Biochemist: The target is ribonuclease VapC from the Terrabacteria group: MKELVLDASVILKWFAANEAGAREAARLRDDYEAGSVMVTVPPLLFLELVNVAGRRWKWTEDDLISFAAALGELGFEVAEPRLVNVAAWTAGGLTAYDATYAALAEERDLRLVTDDARILGIAAGVAIPLAV

The starting minibinder is: SMLEEIKEYMEKVKEKKGLDPEDFDKFIKEIEELFEKKGEKNIDWDDLALIAQKYGPAYAIGIFNMYRQWMRAN

This is the structural model for those sequences.
Amino acid sequence: MKELVLDASVILKWFAANEAGAREAARLRDDYEAGSVMVTVPPLLFLELVNVAGRRWKWTEDDLISFAAALGELGFEVAEPRLVNVAAWTAGGLTAYDATYAALAEERDLRLVTDDARILGIAAGVAIPLAV
Amino acid sequence: SMLEEIKEYMEKVKEKKGLDPEDFDKFIKEIEELFEKKGEKNIDWDDLALIAQKYGPAYAIGIFNMYRQWMRAN
Repeated sequence: MKELVLDASVILKWFAANEAGAREAARLRDDYEAGSVMVTVPPLLFLELVNVAGRRWKWTEDDLISFAAALGELGFEVAEPRLVNVAAWTAGGLTAYDATYAALAEERDLRLVTDDARILGIAAGVAIPLAV
Repeated sequence: SMLEEIKEYMEKVKEKKGLDPEDFDKFIKEIEELFEKKGEKNIDWDDLALIAQKYGPAYAIGIFNMYRQWMRAN
């Protein structure tokens, strides 16, 4: 029904319920599981999630493998934006990694839900905040 | 029941991951107390996630997987 692009800043809160914004992220999780929200993401999302869990959260190999399996079962629509559009957003000030989300959302006429202030500031025409 | 399905699932996680038996028993007791306090129909999966995260990633991932399994079946 409603289709969104989500980035790692949102999905991470599904596994860290005591973080700021975790309740708002959980509402999106529930809406996705109920079928009222459809989620489209670039493949890059899964690399970022595993990187955060391994490098920031310091999860062990066994837990990282279990996490990757859980991510593989999410069932998101996976799509890659055109590289020329990623380049345009990168020239606009985003890292190429953040630009990938903005480009995907722009190409598909979708909103990017993010909790990243830099993305919200630079990509305000596409990105919307994780909100109540 | 939701509680018994969670306990069965997490018992498998305990065996597969080799979780510490004392930590596991404490986790189960906390879950049981939550169900007693709120009743199954008022259980918030975020409360379960908070409990699980205190015990570590295997518990957190396990509860996340159980949440999805439960929501698909119910």

Structural biologist: All structures and outcomes here are computed predictions, not measurements.

Biochemist: Is a binder with asparagine in place of Lys17 and leucine in place of Ile61 an improvement? In helix 1, Lys17 salt-bridges the target's Asp62 and Asp63; in helix 4, Ile61 rests against the target's Trp59, Ser66 and Phe67.

Structural biologist: No, a large predicted regression. No reliable complex emerges, and this mutant cannot apportion the blame.

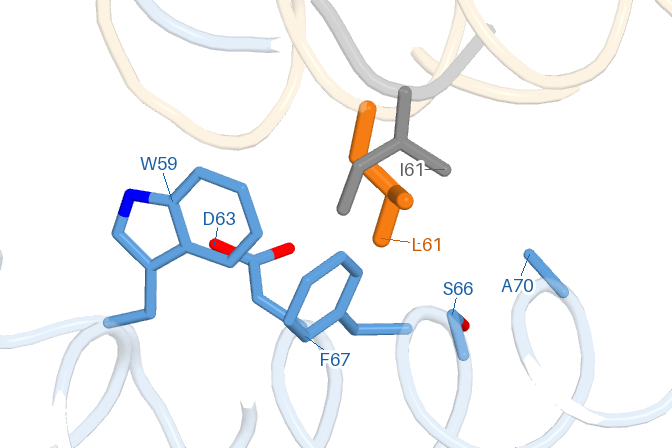
Leucine (orange) in place of Ile61 (gray), with the target's Trp59 and Phe67 (blue). Dashes in these pictures mark polar contacts in a single prediction; a bond that most other predictions lack is treated as absent in the text.

Biochemist: Lys17 also hydrogen-bonds to the target's Ser66. Does alanine in its place help, or is it a liability?

Structural biologist: It's a severe predicted liability. The binder's placement becomes uncertain, perhaps because alanine offers the acidic patch neither charge nor hydrogen bonds.

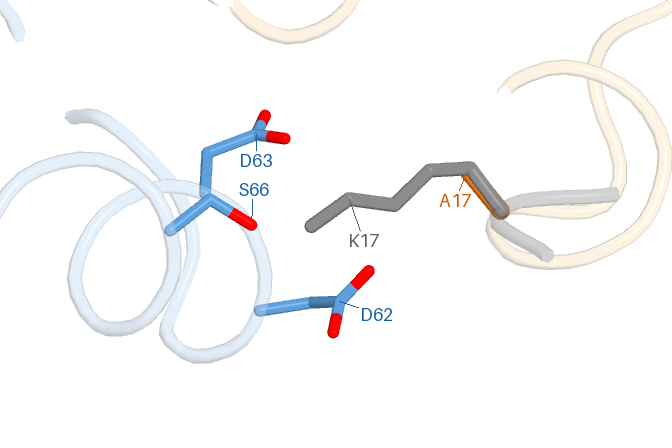
Alanine in place of Lys17, overlaid on the earlier pose beside the target's Asp62, Asp63 and Ser66.

Biochemist: How would glycine fare in place of Asn42, a loop residue without lasting target contact?

Structural biologist: Likely far worse than the starting design, with no dependable binding mode. The contacts don't explain it.

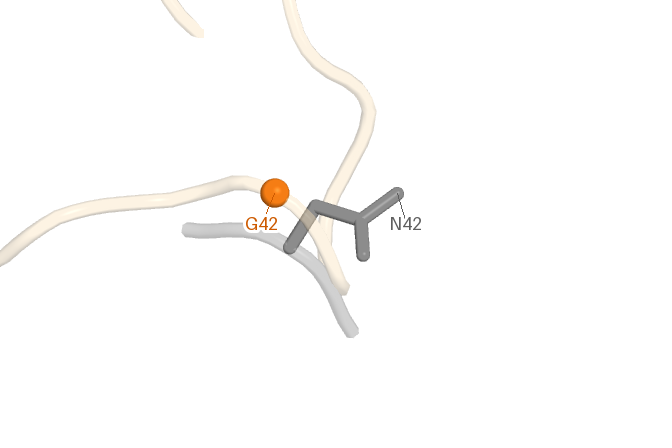
Glycine in place of Asn42, with no target residue nearby.

Biochemist: Should arginine in place of the salt-bridging Lys17 go into affinity maturation?

Structural biologist: No; it badly undermines predicted binding and leaves the docking unresolved. Charge alone seems insufficient, so lysine's shape may matter too.

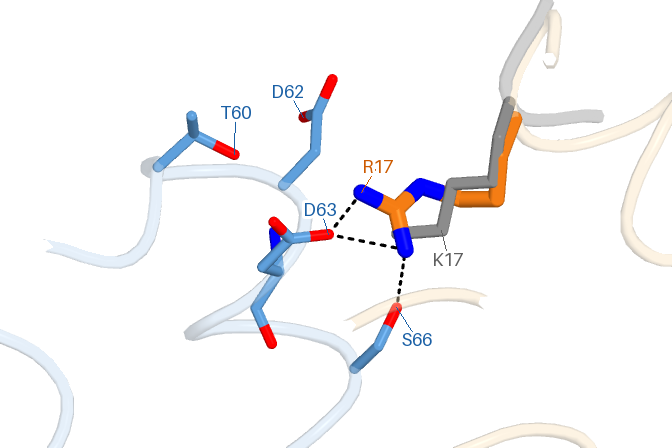
Arginine in place of Lys17, near the target's Asp62, Asp63 and Ser66.

Biochemist: Does histidine in place of Arg68 make a stronger or weaker binder? This helix 4 arginine salt-bridges the target's Glu33 and hydrogen-bonds to its backbone at Glu73 and Leu74.

Structural biologist: A stronger one, as modelled, so it carries forward. Histidine hydrogen-bonds to Glu33 and the Glu73 backbone and lies against Leu74. Elsewhere, the binder's Trp45 gains contact with the target's Trp14, while binder Asp46 loses its salt bridge to target Arg29. The compact ring may let the binder settle differently.

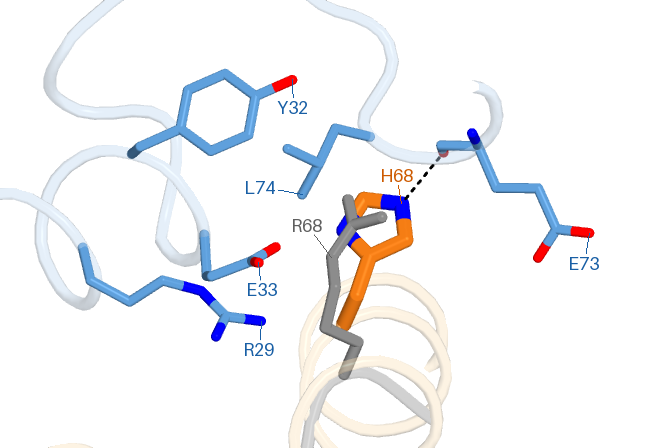
Histidine in place of Arg68, near the target's Glu33, Glu73 and Leu74.

Biochemist: Is threonine in place of Gln53 an improvement? This helix 3 glutamine hydrogen-bonds to the target's Ala17 backbone.

Structural biologist: No, a large computed regression. Threonine touches the target's Asn18 instead, and is probably too short to make that bond.

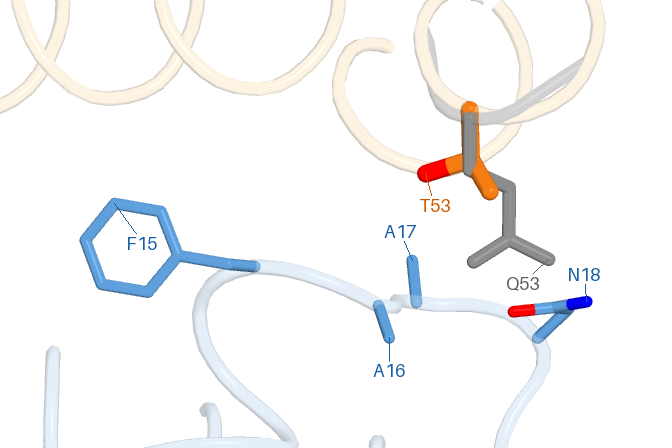
Threonine in place of Gln53, near the target's Ala17 and Asn18.

Biochemist: Arg72, in helix 4, now hydrogen-bonds to the target's Tyr32 and salt-bridges its Glu33. Is phenylalanine in its place a help or a liability?

Structural biologist: A major predicted liability. No clear docking remains, plausibly because phenylalanine can make neither polar interaction.

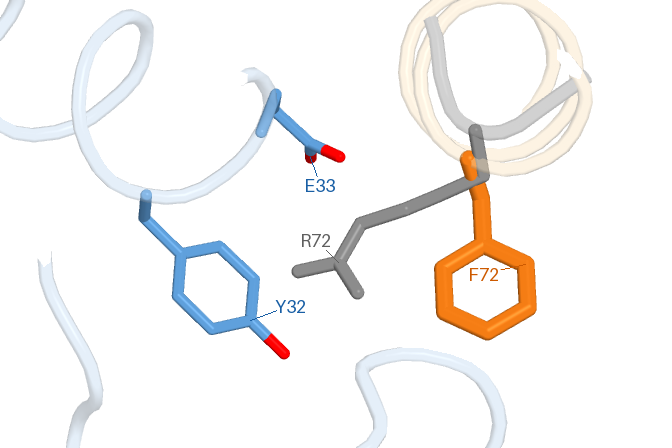
Phenylalanine in place of Arg72, near the target's Tyr32 and Glu33.

Biochemist: How would the binder fare with glutamine in place of Trp45 and isoleucine in place of Phe64? From helices 3 and 4, both rings press against the target's Trp14 and Arg29.

Structural biologist: Likely far worse than the best design so far. The complex is poorly defined; lost aromatic surface may be why, though neither mutation is isolated.

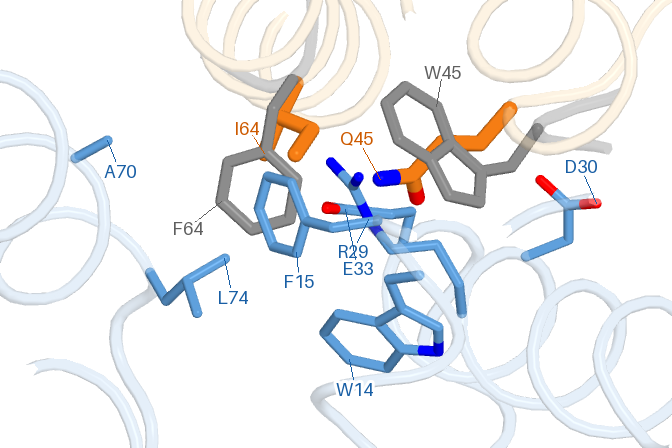
Glutamine in place of Trp45 and isoleucine in place of Phe64, overlaid on the earlier pose beside the target's Trp14, Phe15 and Arg29.

Biochemist: Should we adopt methionine in place of Gln53, the partner of the target's Ala17 backbone?

Structural biologist: No; it weakens predicted binding. Methionine contacts the target's Phe15 and Ala17 but, like threonine, lacks the hydrogen bond, which packing apparently cannot replace.

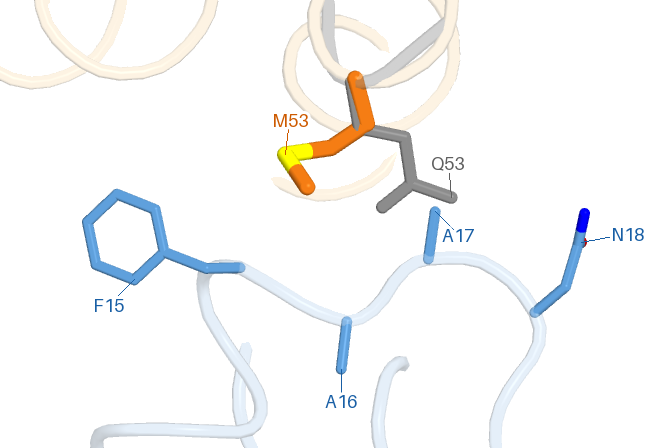
Methionine in place of Gln53, near the target's Phe15 and Ala17.

Biochemist: Is the binder stronger or weaker with isoleucine in place of Ala49, which grazes the target's Trp14 and Ala17 from helix 3?

Structural biologist: Neither; predicted binding is about equal, so alanine stays. Isoleucine reaches the target's Phe15, seemingly to little benefit.

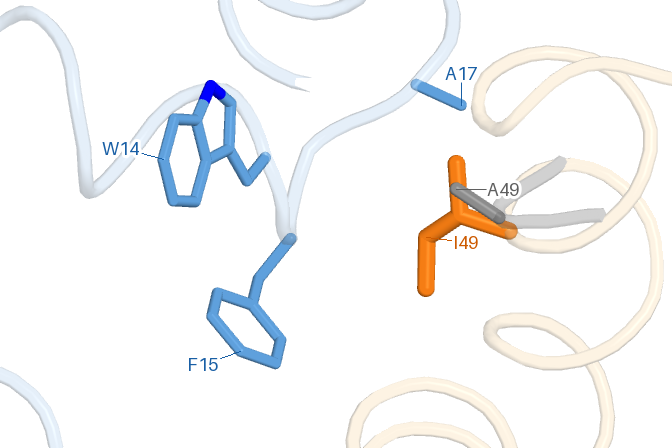
Isoleucine in place of Ala49, near the target's Trp14, Phe15 and Ala17.

Biochemist: Is methionine in place of both Ile61 and His68 an improvement? Ile61 meets the target's Trp59 and Phe67, and His68 its Glu33 and Leu74.

Structural biologist: No, a steep predicted regression, without a trustworthy arrangement. Losing histidine's hydrogen bonds or isoleucine's branched shape could each contribute.

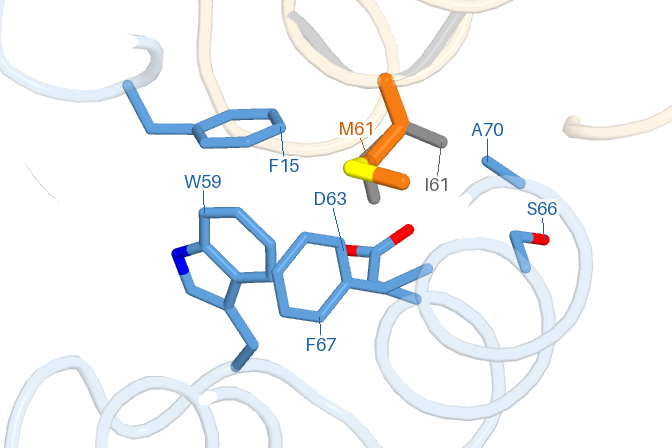
Methionine in place of Ile61, overlaid on the earlier pose beside the target's Trp59 and Phe67.

Biochemist: Do arginine in place of Ala49 and tyrosine in place of Phe64 help or hurt? Ala49 makes only glancing contact, while Phe64 nestles among the target's Trp14, Phe15, Arg29, Ala70 and Leu74.

Structural biologist: They hurt predicted binding greatly. Arginine hydrogen-bonds to the target's Ala16 backbone and tyrosine to its Arg29, but tyrosine misses Ala70. The target's Ala17 also loses its packing with binder Leu50 and its bond to binder Gln53. Added bulk at either site may unseat helix 3.

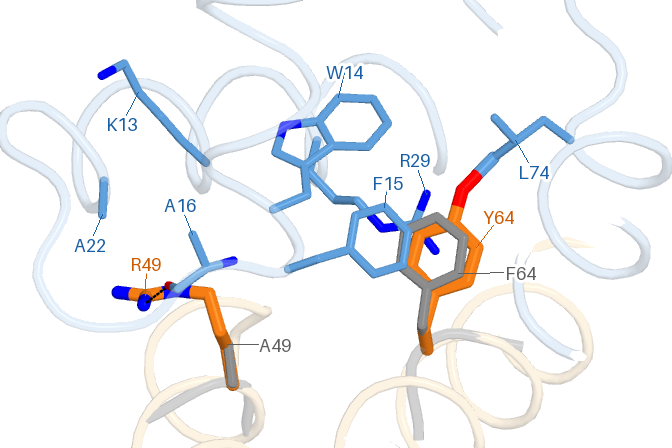
Arginine in place of Ala49 and tyrosine in place of Phe64, near the target's Trp14, Ala16 and Arg29.

Biochemist: How would serine fare in place of Pro57, which leans on the target's Trp59 and Asp63 from helix 4?

Structural biologist: Likely much worse, with no convincing placement. Proline's ring may supply both nonpolar contact and rigidity.

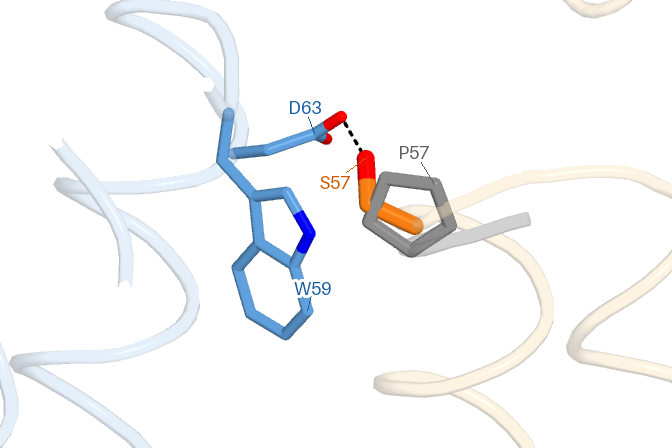
Serine in place of Pro57, near the target's Trp59 and Asp63.

Biochemist: Should glutamate in place of Gln53 and leucine in place of Ala60 go into affinity maturation? Gln53 bonds to the target's Ala17, and Ala60, in helix 4, just brushes its Phe15.

Structural biologist: Yes; they boost predicted binding, and both carry forward. Glutamate keeps the backbone hydrogen bond and touches the target's Ala16, while leucine sits against Phe15. Leucine may fill spare room, but the credit belongs to the pair.

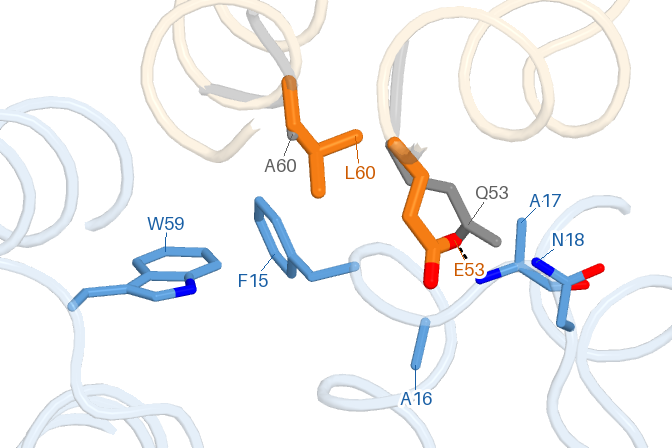
Glutamate in place of Gln53 and leucine in place of Ala60, near the target's Phe15, Ala16 and Ala17.

Biochemist: Is the mutant with arginine in place of Ile61 stronger or weaker? Isoleucine contacts the target's Trp59, Asp63, Ser66 and Phe67.

Structural biologist: Far weaker, as modelled, with no settled binding mode. A long, charged side chain probably suits this partly aromatic site poorly, despite Asp63.

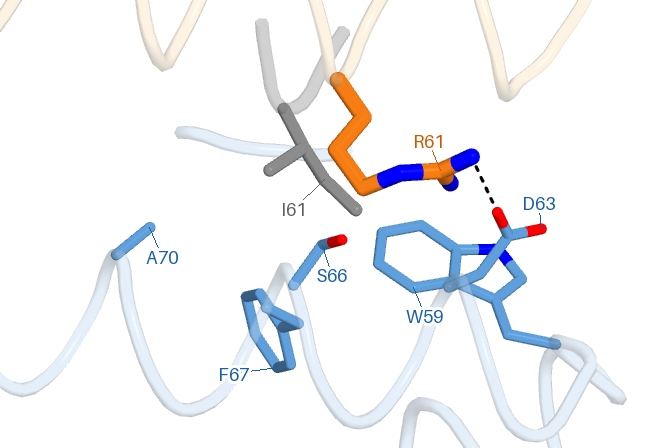
Arginine in place of Ile61, near the target's Trp59, Asp63 and Phe67.

Biochemist: Is tyrosine in place of Asp46 an improvement? This helix 3 aspartate now salt-bridges the target's Arg23.

Structural biologist: Yes, a predicted improvement, and it is kept. Tyrosine lies against the target's Ala17, Ala22 and Arg23; broader packing apparently outweighs the lost salt bridge.

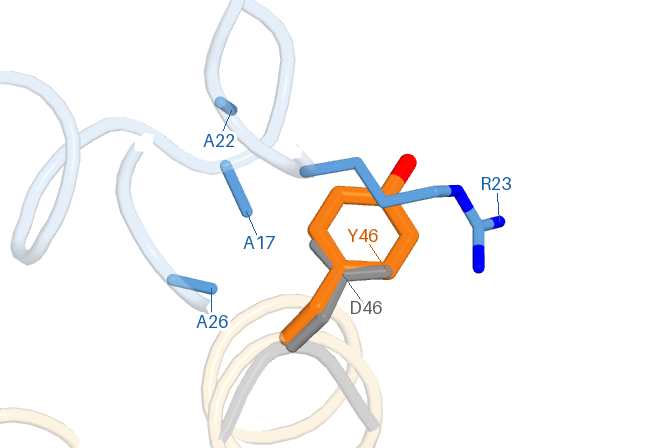
Tyrosine in place of Asp46, near the target's Ala17, Ala22 and Arg23.

Biochemist: Which design is best overall?

Structural biologist: The one combining Tyr46, Glu53, Leu60 and His68, predicted to bind far better than the start: SMLEEIKEYMEKVKEKKGLDPEDFDKFIKEIEELFEKKGEKNIDWYDLALIAEKYGPAYLIGIFNMYHQWMRAN

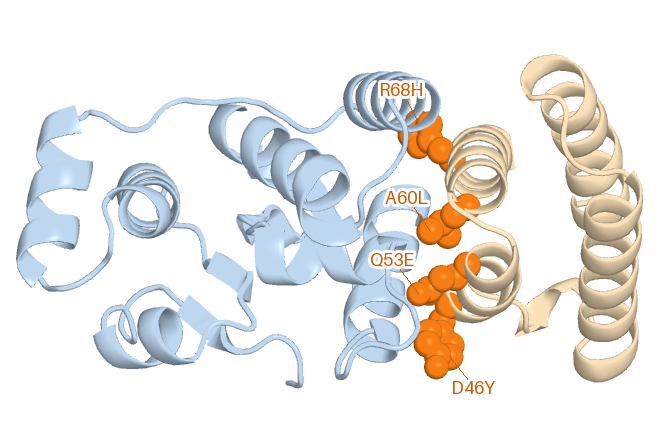
The final complex, with the target pale blue, the binder pale orange and the mutated side chains as orange spheres.

Biochemist: What does this target want from a binder?

Structural biologist: The predictions favor a hydrophobic core: aromatic Trp45 and Phe64 against the target's Trp14 and Arg29, and nonpolar Pro57, Leu60 and Ile61 around its Trp59. Beside these, they favor tyrosine over aspartate at binder position 46.

Around that core, they prefer specific polar partners: Lys17 for the target's Asp62, His68 and Arg72 for its Glu33, and a hydrogen-bond acceptor at 53 long enough to reach its Ala17 backbone.

They argue against replacing the binder's Lys17, even with arginine, putting arginine at 61 or serine at 57, and trading the hydrogen bonds at 53 or 72 for hydrophobic bulk. They also disfavor glycine in place of Asn42, although that loop residue has no steady contact with the target.